Engineer: The binder covers a largely hydrophobic surface of helix and loop, edged with acidic residues, on an acyl carrier protein from Bacillota.

The target sequence is MDKLLEILQEVNETVDYTKEEHLIDKGILDSLAILALVTEIENEFDIEISPINLVPANFNSMESLMAMINQIKEEQ

The starting nanobody is QVQLVESGGGLVQAGGSLRLSCAASGSIDGDYAMGWYRQAPGKQRDFLAVISSDGRTLYADSVKGRFTISRDNAKNTAYLQMNSLKVEDTAVYYCAAIREGEFFKLYWGQGTQVTVSS

Folding the sequences together gives this model.
Amino acid sequence: MDKLLEILQEVNETVDYTKEEHLIDKGILDSLAILALVTEIENEFDIEISPINLVPANFNSMESLMAMINQIKEEQ
Amino acid sequence: QVQLVESGGGLVQAGGSLRLSCAASGSIDGDYAMGWYRQAPGKQRDFLAVISSDGRTLYADSVKGRFTISRDNAKNTAYLQMNSLKVEDTAVYYCAAIREGEFFKLYWGQGTQVTVSS
Repeated sequence: MDKLLEILQEVNETVDYTKEEHLIDKGILDSLAILALVTEIENEFDIEISPINLVPANFNSMESLMAMINQIKEEQ
Repeated sequence: QVQLVESGGGLVQAGGSLRLSCAASGSIDGDYAMGWYRQAPGKQRDFLAVISSDGRTLYADSVKGRFTISRDNAKNTAYLQMNSLKVEDTAVYYCAAIREGEFFKLYWGQGTQVTVSS
């Protein structure tokens, strides 16, 4: 969790990620952010994020992101 | 469908410079964010720099001050100017793009080799 927070803060430090649940829906994370985030997450957690996982539901909150990461790790 | 073609790679002496280009073609509807990445053998792909269609940039700390990303929207082309190259910059360099406002269509180029000799 702390590693994910560090990655998110590098992309946009103005957000309280512990409370925000609509990062994509509110446009807080844009395409620039997604382009940076995917690779940084893959490297930090040693996973491969397939295209099927690139959906707003997985990226709208830290909780959803962490759940996606954990699911992918279990499948590897 | 968007296609990305990288160019400008090659062999260069340490301390030298290279400029990489990434031309986007195909069915280019809307605005795209574009980025540069690299992957050395046996290592994971590293983020280097990204640029939005309106010119906002984000750089990895490892290359800040040495690499500059830019774009020419009329040509749908992104550039990576690499200065003060080091042997550890040796890698295959990849271009990536994502349509702004969509999260399902991440495009990757084929890569261009950059080799920095000491």

What holds them together?

Analyst: All structures and outcomes here are computed predictions, not assay measurements. Numbering is sequential along each chain, rather than by an antibody scheme. The nanobody's CDR loops and framework rest against the target helix carrying S31, L32 and L35, while CDR3 also reaches target L54 to P56.

Engineer: What do S52G in CDR2 and I98L in CDR3 do together?

Analyst: The modelled interface improves, making this the current lead. L98 keeps isoleucine's contacts with target S31, I34 and L35. G52 largely releases target L32, which binder A33 and R56 now meet. Removing the serine may let the surfaces settle closer, but neither substitution is isolated here.

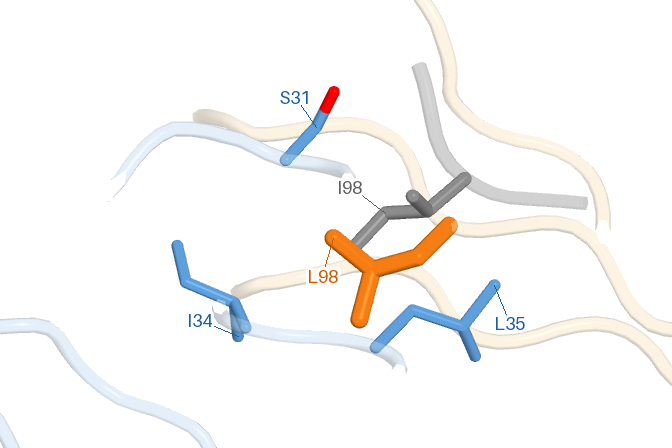
I98L beside target S31, I34 and L35, with the old side chain gray, the new one orange and target residues blue. Dashes in these pictures mark polar contacts in a single prediction; the discussion ignores those that don't recur across predictions.

Engineer: What about G101Y and F103W in CDR3?

Analyst: The variant is expected to be a much weaker binder. Previously G101 grazed target P56 and F103 rested on target V55; now no reliable binding arrangement emerges. The added bulk may crowd that target loop.

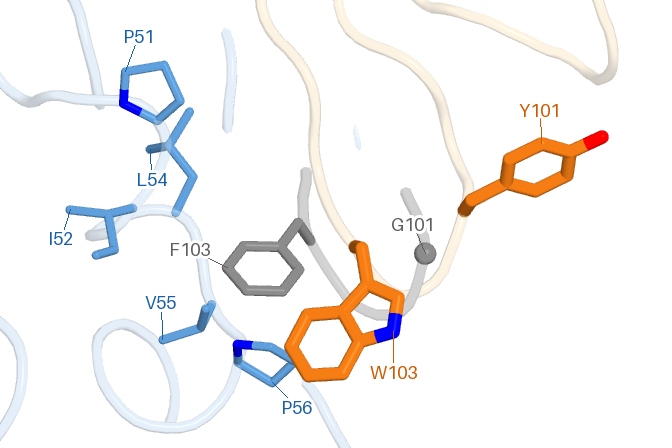
G101Y and F103W near target L54, V55 and P56.

Engineer: And A33Q in CDR1, with E102G and F104R in CDR3?

Analyst: They are predicted to be strongly deleterious, leaving the placement uncertain. A33 sat against target S31 and L32, E102 made little contact, and F104 occupied a hydrophobic patch including target I24, I34, L54 and F59. Burying arginine there is a plausible cost, though the other substitutions may contribute.

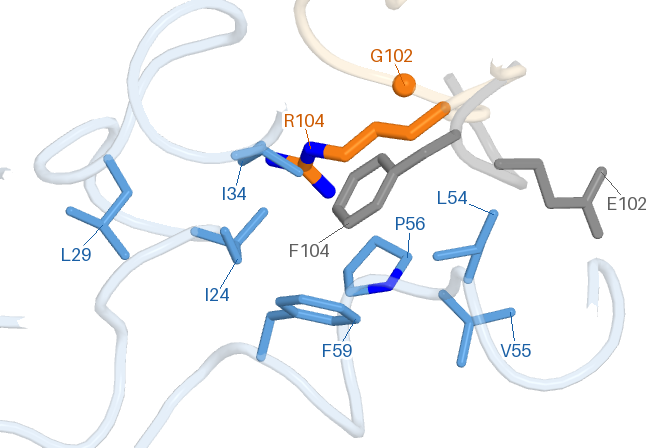
F104R and E102G, overlaid on the earlier design's pose, near target I34, L54, P56 and F59.

Engineer: How do V50L in CDR2 and E100A in CDR3 fare?

Analyst: The pair is predicted to be beneficial and is carried forward. The longer L50 keeps target L32 and L35 and also reaches A36. A100 loses glutamate's hydrogen bond to the target S31 backbone, but binder D31 now bonds to that serine. Either fuller hydrophobic coverage or this exchange could explain the gain.

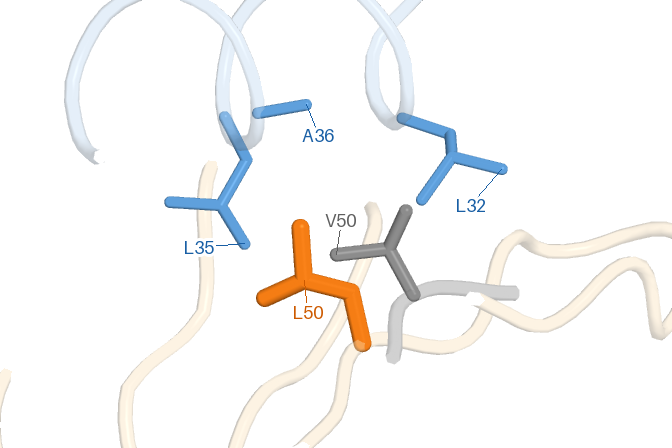
V50L beside target L32, L35 and A36.

Engineer: Suppose the variant carries Y32W in CDR1 and R56K in CDR2.

Analyst: The modelled interface deteriorates. Tyrosine only brushed target S31, whereas W32 hydrogen bonds to it through the backbone. However, K56 loses arginine's salt bridge to target D30 and most of its contact with target L32, which may outweigh that bond.

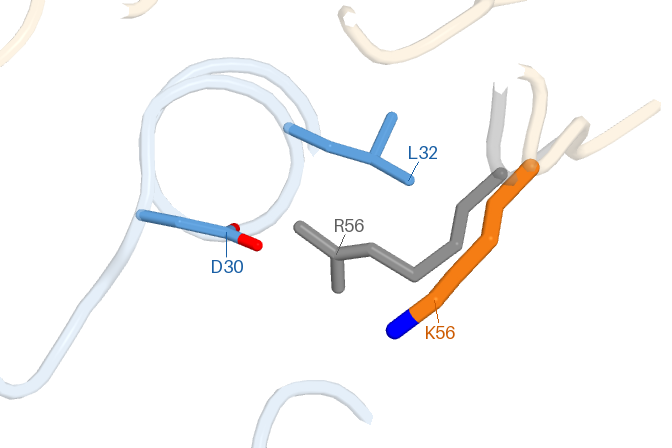
R56K near target D30 and L32.

Engineer: What happens with L98I alone?

Analyst: This reversion is expected to give a weaker binder. Isoleucine keeps target I34 and L35 and even adds S31, so the contacts do not explain the loss. Leucine, branching farther from the backbone, may simply fit better.

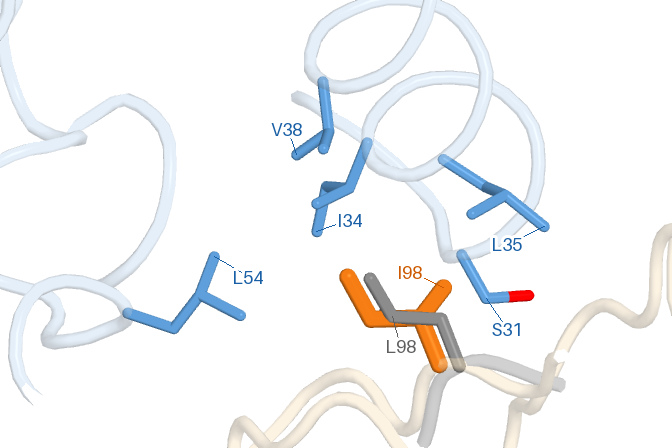
L98I beside target S31, I34 and L35.

Engineer: And E102G with L106G, both in CDR3?

Analyst: The predicted effect is deleterious. Position 102 loses a marginal contact with target P56, and position 106 gives up leucine's packing against target L54. The glycines may also loosen the loop.

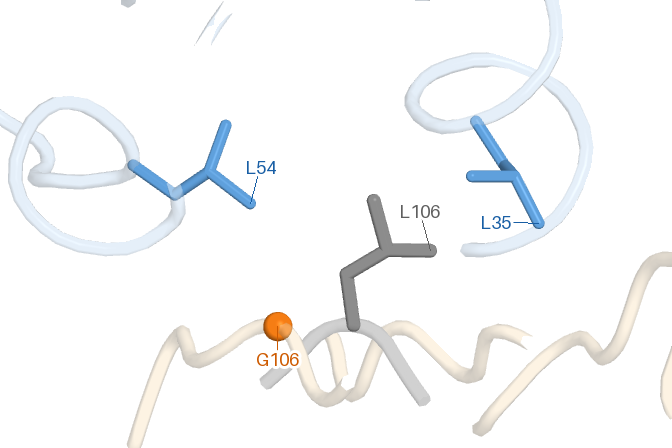
L106G near target L35 and L54.

Engineer: What does F104L do in CDR3?

Analyst: It yields a stronger predicted binder, which becomes the current lead. Leucine keeps target L54 and F59 but drops the ring's contacts with I24, I34, V55 and P56. Binder D31 and L98 now pack against target S31, so a smaller hydrophobic side chain may help the rest seat properly.

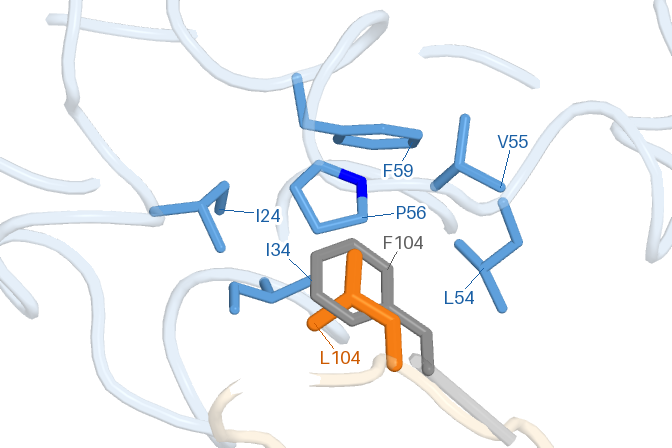
F104L among target I24, I34, L54, V55, P56 and F59.

Engineer: What about S53G in CDR2?

Analyst: It is predicted to be neutral and is not kept. Neither serine nor glycine makes lasting contact with the target there.

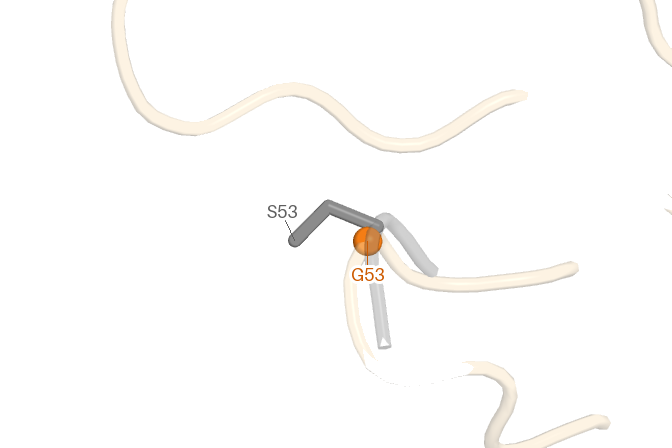
S53G, with no target residue close enough to draw.

Engineer: How about L50V in CDR2 with F103Y in CDR3?

Analyst: Together they make the modelled interface deteriorate. Valine no longer reaches target A36, while Y103 only skims target P56 from a position previously free of contact. Binder D31 also loses its bond to the target S31 backbone. This fits a preference for L50 without isolating it.

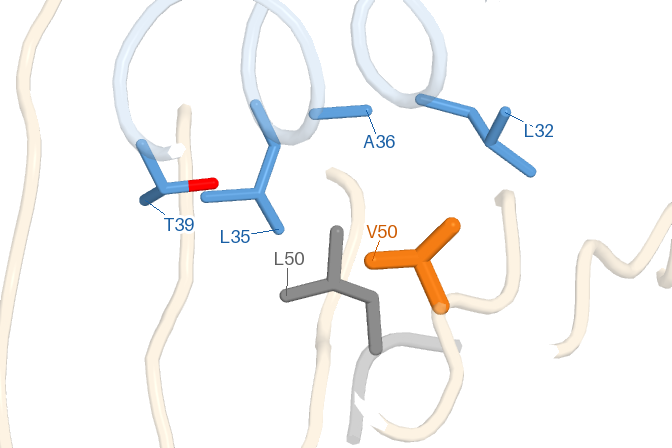
L50V near target L32, L35 and A36.

Engineer: And Y32S paired with R56K?

Analyst: A weaker binder is expected. S32 gains a backbone hydrogen bond to target S31, and this time lysine preserves both the salt bridge to target D30 and the packing on target L32. The contacts leave the loss unexplained. Both K56 variants fall behind, but both also alter binder position 32.

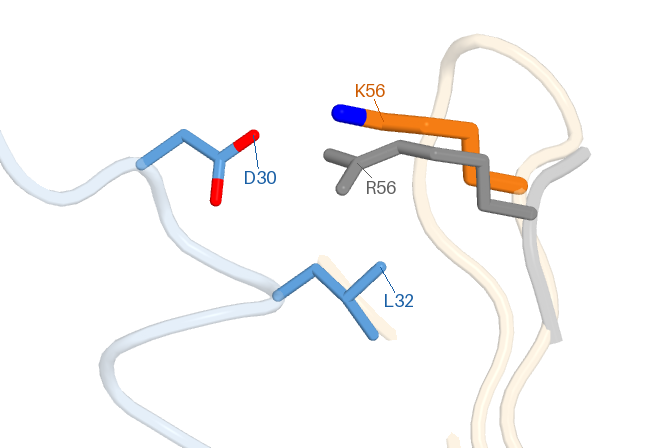
R56K beside target D30 and L32.

Engineer: What follows from D31R and M34R in CDR1?

Analyst: The modelled interface deteriorates sharply. R31 loses aspartate's hydrogen bonds to target S31, and binder A33 loses its own bond to that serine. R34, like methionine, hardly meets target L35. The broken bonds are a likely cause, though residue 34 normally points into the nanobody core, where a charge could disturb folding.

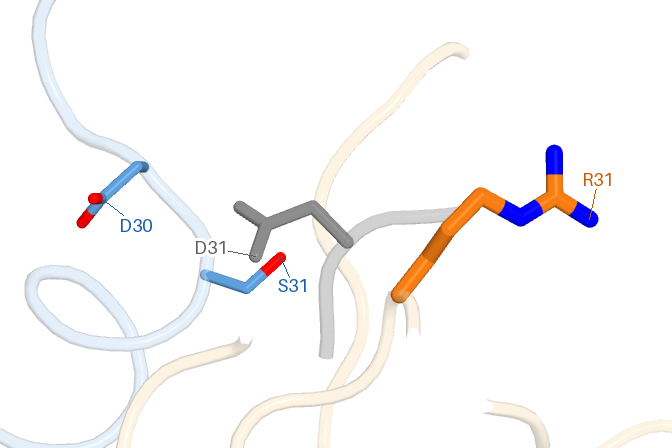
D31R near target D30 and S31.

Engineer: And G35H, at the end of CDR1?

Analyst: That substitution is predicted to be severely deleterious. Glycine lay just within reach of target L35; with histidine, no convincing complex forms in the prediction. The missing side chain probably leaves room for the target helix.

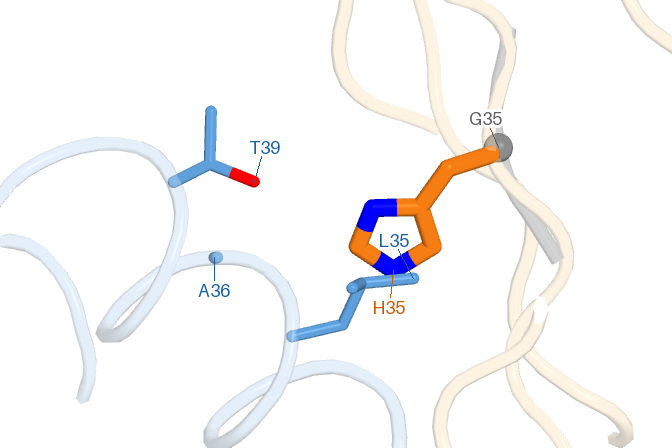
G35H, overlaid on the earlier design's pose, near target L35, A36 and T39.

Engineer: What about Y32F with L50F?

Analyst: Expected binding is far weaker, with no dependable pose. Y32 had little contact with target S31 and loses only a hydroxyl. L50 fitted against target L32, L35 and A36, so a rigid ring there is the likelier problem.

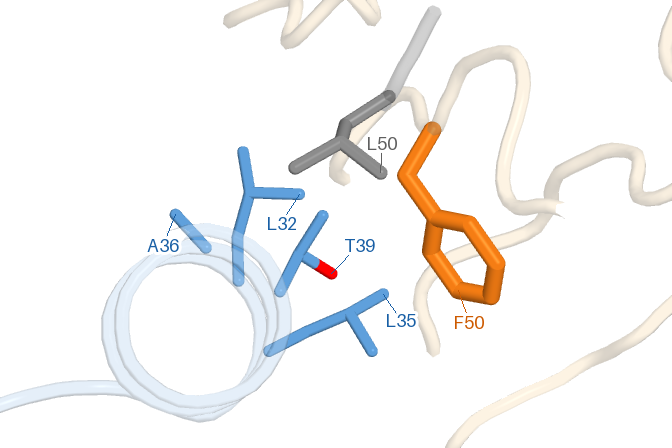
L50F near target L32, L35 and A36.

Engineer: And L50F, I51L and G52R together in CDR2?

Analyst: The modelled interface deteriorates greatly, and the nanobody's position becomes uncertain. Beside the well-packed L50, I51 and G52 only grazed target L32. Phenylalanine and arginine may both overfill this space.

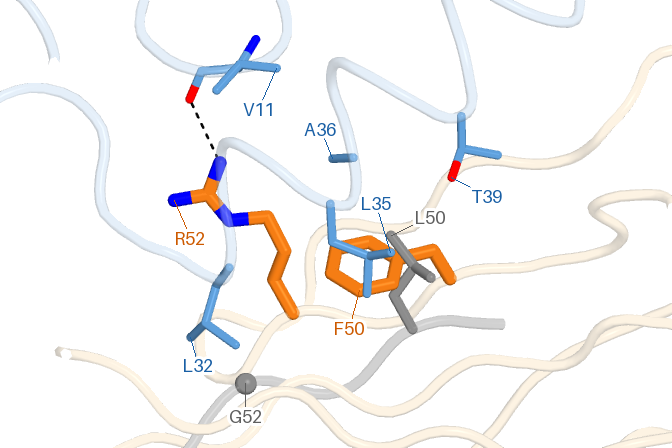
L50F and G52R near target L32, L35 and A36.

Engineer: What does L50Y do by itself?

Analyst: It is predicted to be highly deleterious. Leucine's fit against target L32, L35 and A36 gives way to no trustworthy arrangement. Together with the phenylalanine variants, this suggests the site cannot accommodate an aromatic ring.

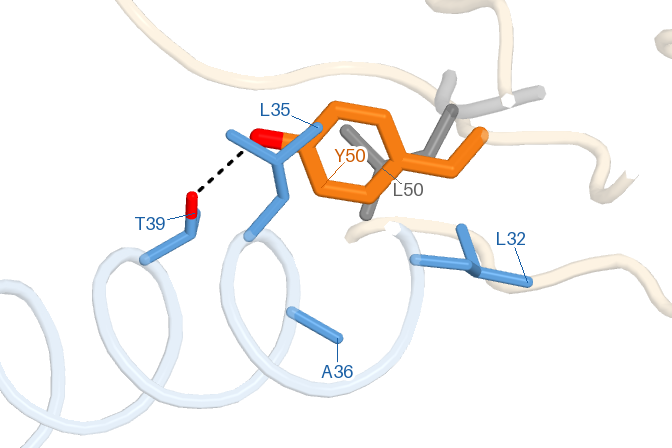
L50Y near target L32, L35 and A36.

Engineer: How do Y32I, E102P and F103T fare?

Analyst: The modelled interface improves, and this variant becomes the current lead. As before, binder position 32 skims target S31, position 102 skims target P56, and position 103 stays clear. Binder L104 gains contact with target I34. Proline may steady CDR3, but the credit cannot be divided.

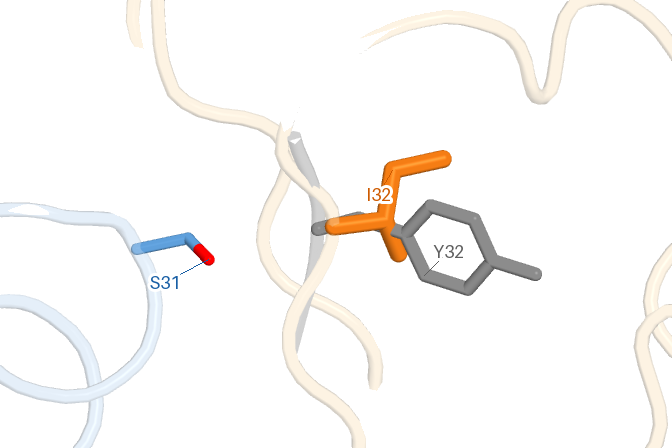
Y32I near target S31.

Engineer: Which design is best overall?

Analyst: That one, which is expected to be a much stronger binder than the start and has a confidently predicted interface. It carries Y32I, V50L, S52G, I98L, E100A, E102P, F103T and F104L.

Its sequence is QVQLVESGGGLVQAGGSLRLSCAASGSIDGDIAMGWYRQAPGKQRDFLALIGSDGRTLYADSVKGRFTISRDNAKNTAYLQMNSLKVEDTAVYYCAALRAGPTLKLYWGQGTQVTVSS

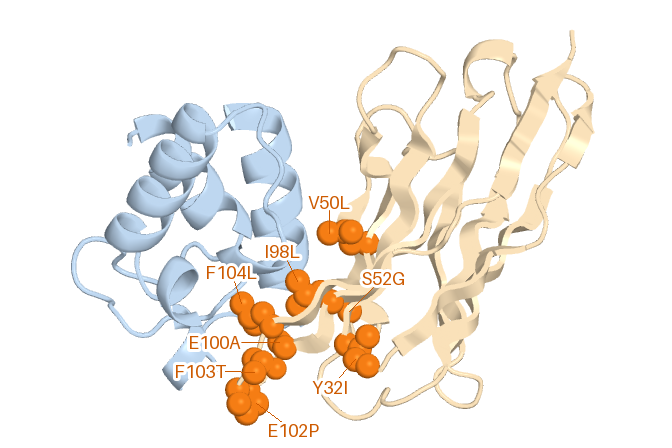
The final complex, with the target pale blue, the binder pale orange and side chains differing from the start as orange spheres.

Engineer: So what does this target want from a binder?

Analyst: The predictions favor medium-sized aliphatic side chains on its hydrophobic surface. Binder L50 covers target L32, L35 and A36; L98 meets target S31, I34 and L35; and L104 lies against target I24, I34, L54 and F59. Leucine outperforms isoleucine at 98 and phenylalanine at 104, so fit appears to matter more than the extent of contact.

Polar contacts surround that core. Binder D31 and the A33 backbone hydrogen bond to target S31, and binder R56 pairs with target D30. Framework Y37, Q44 and R45 engage target T39, D46 and E42 respectively, though no variant tests them.

The predictions favor keeping binder G35, and the best design also has small residues at 33, 52 and 100. They argue against aromatic rings at 50 and, less certainly because the substitutions come in groups, against bulk at 101 and 103, glycine at 106, lysine at 56, and arginine at 31, 34, 52 or 104.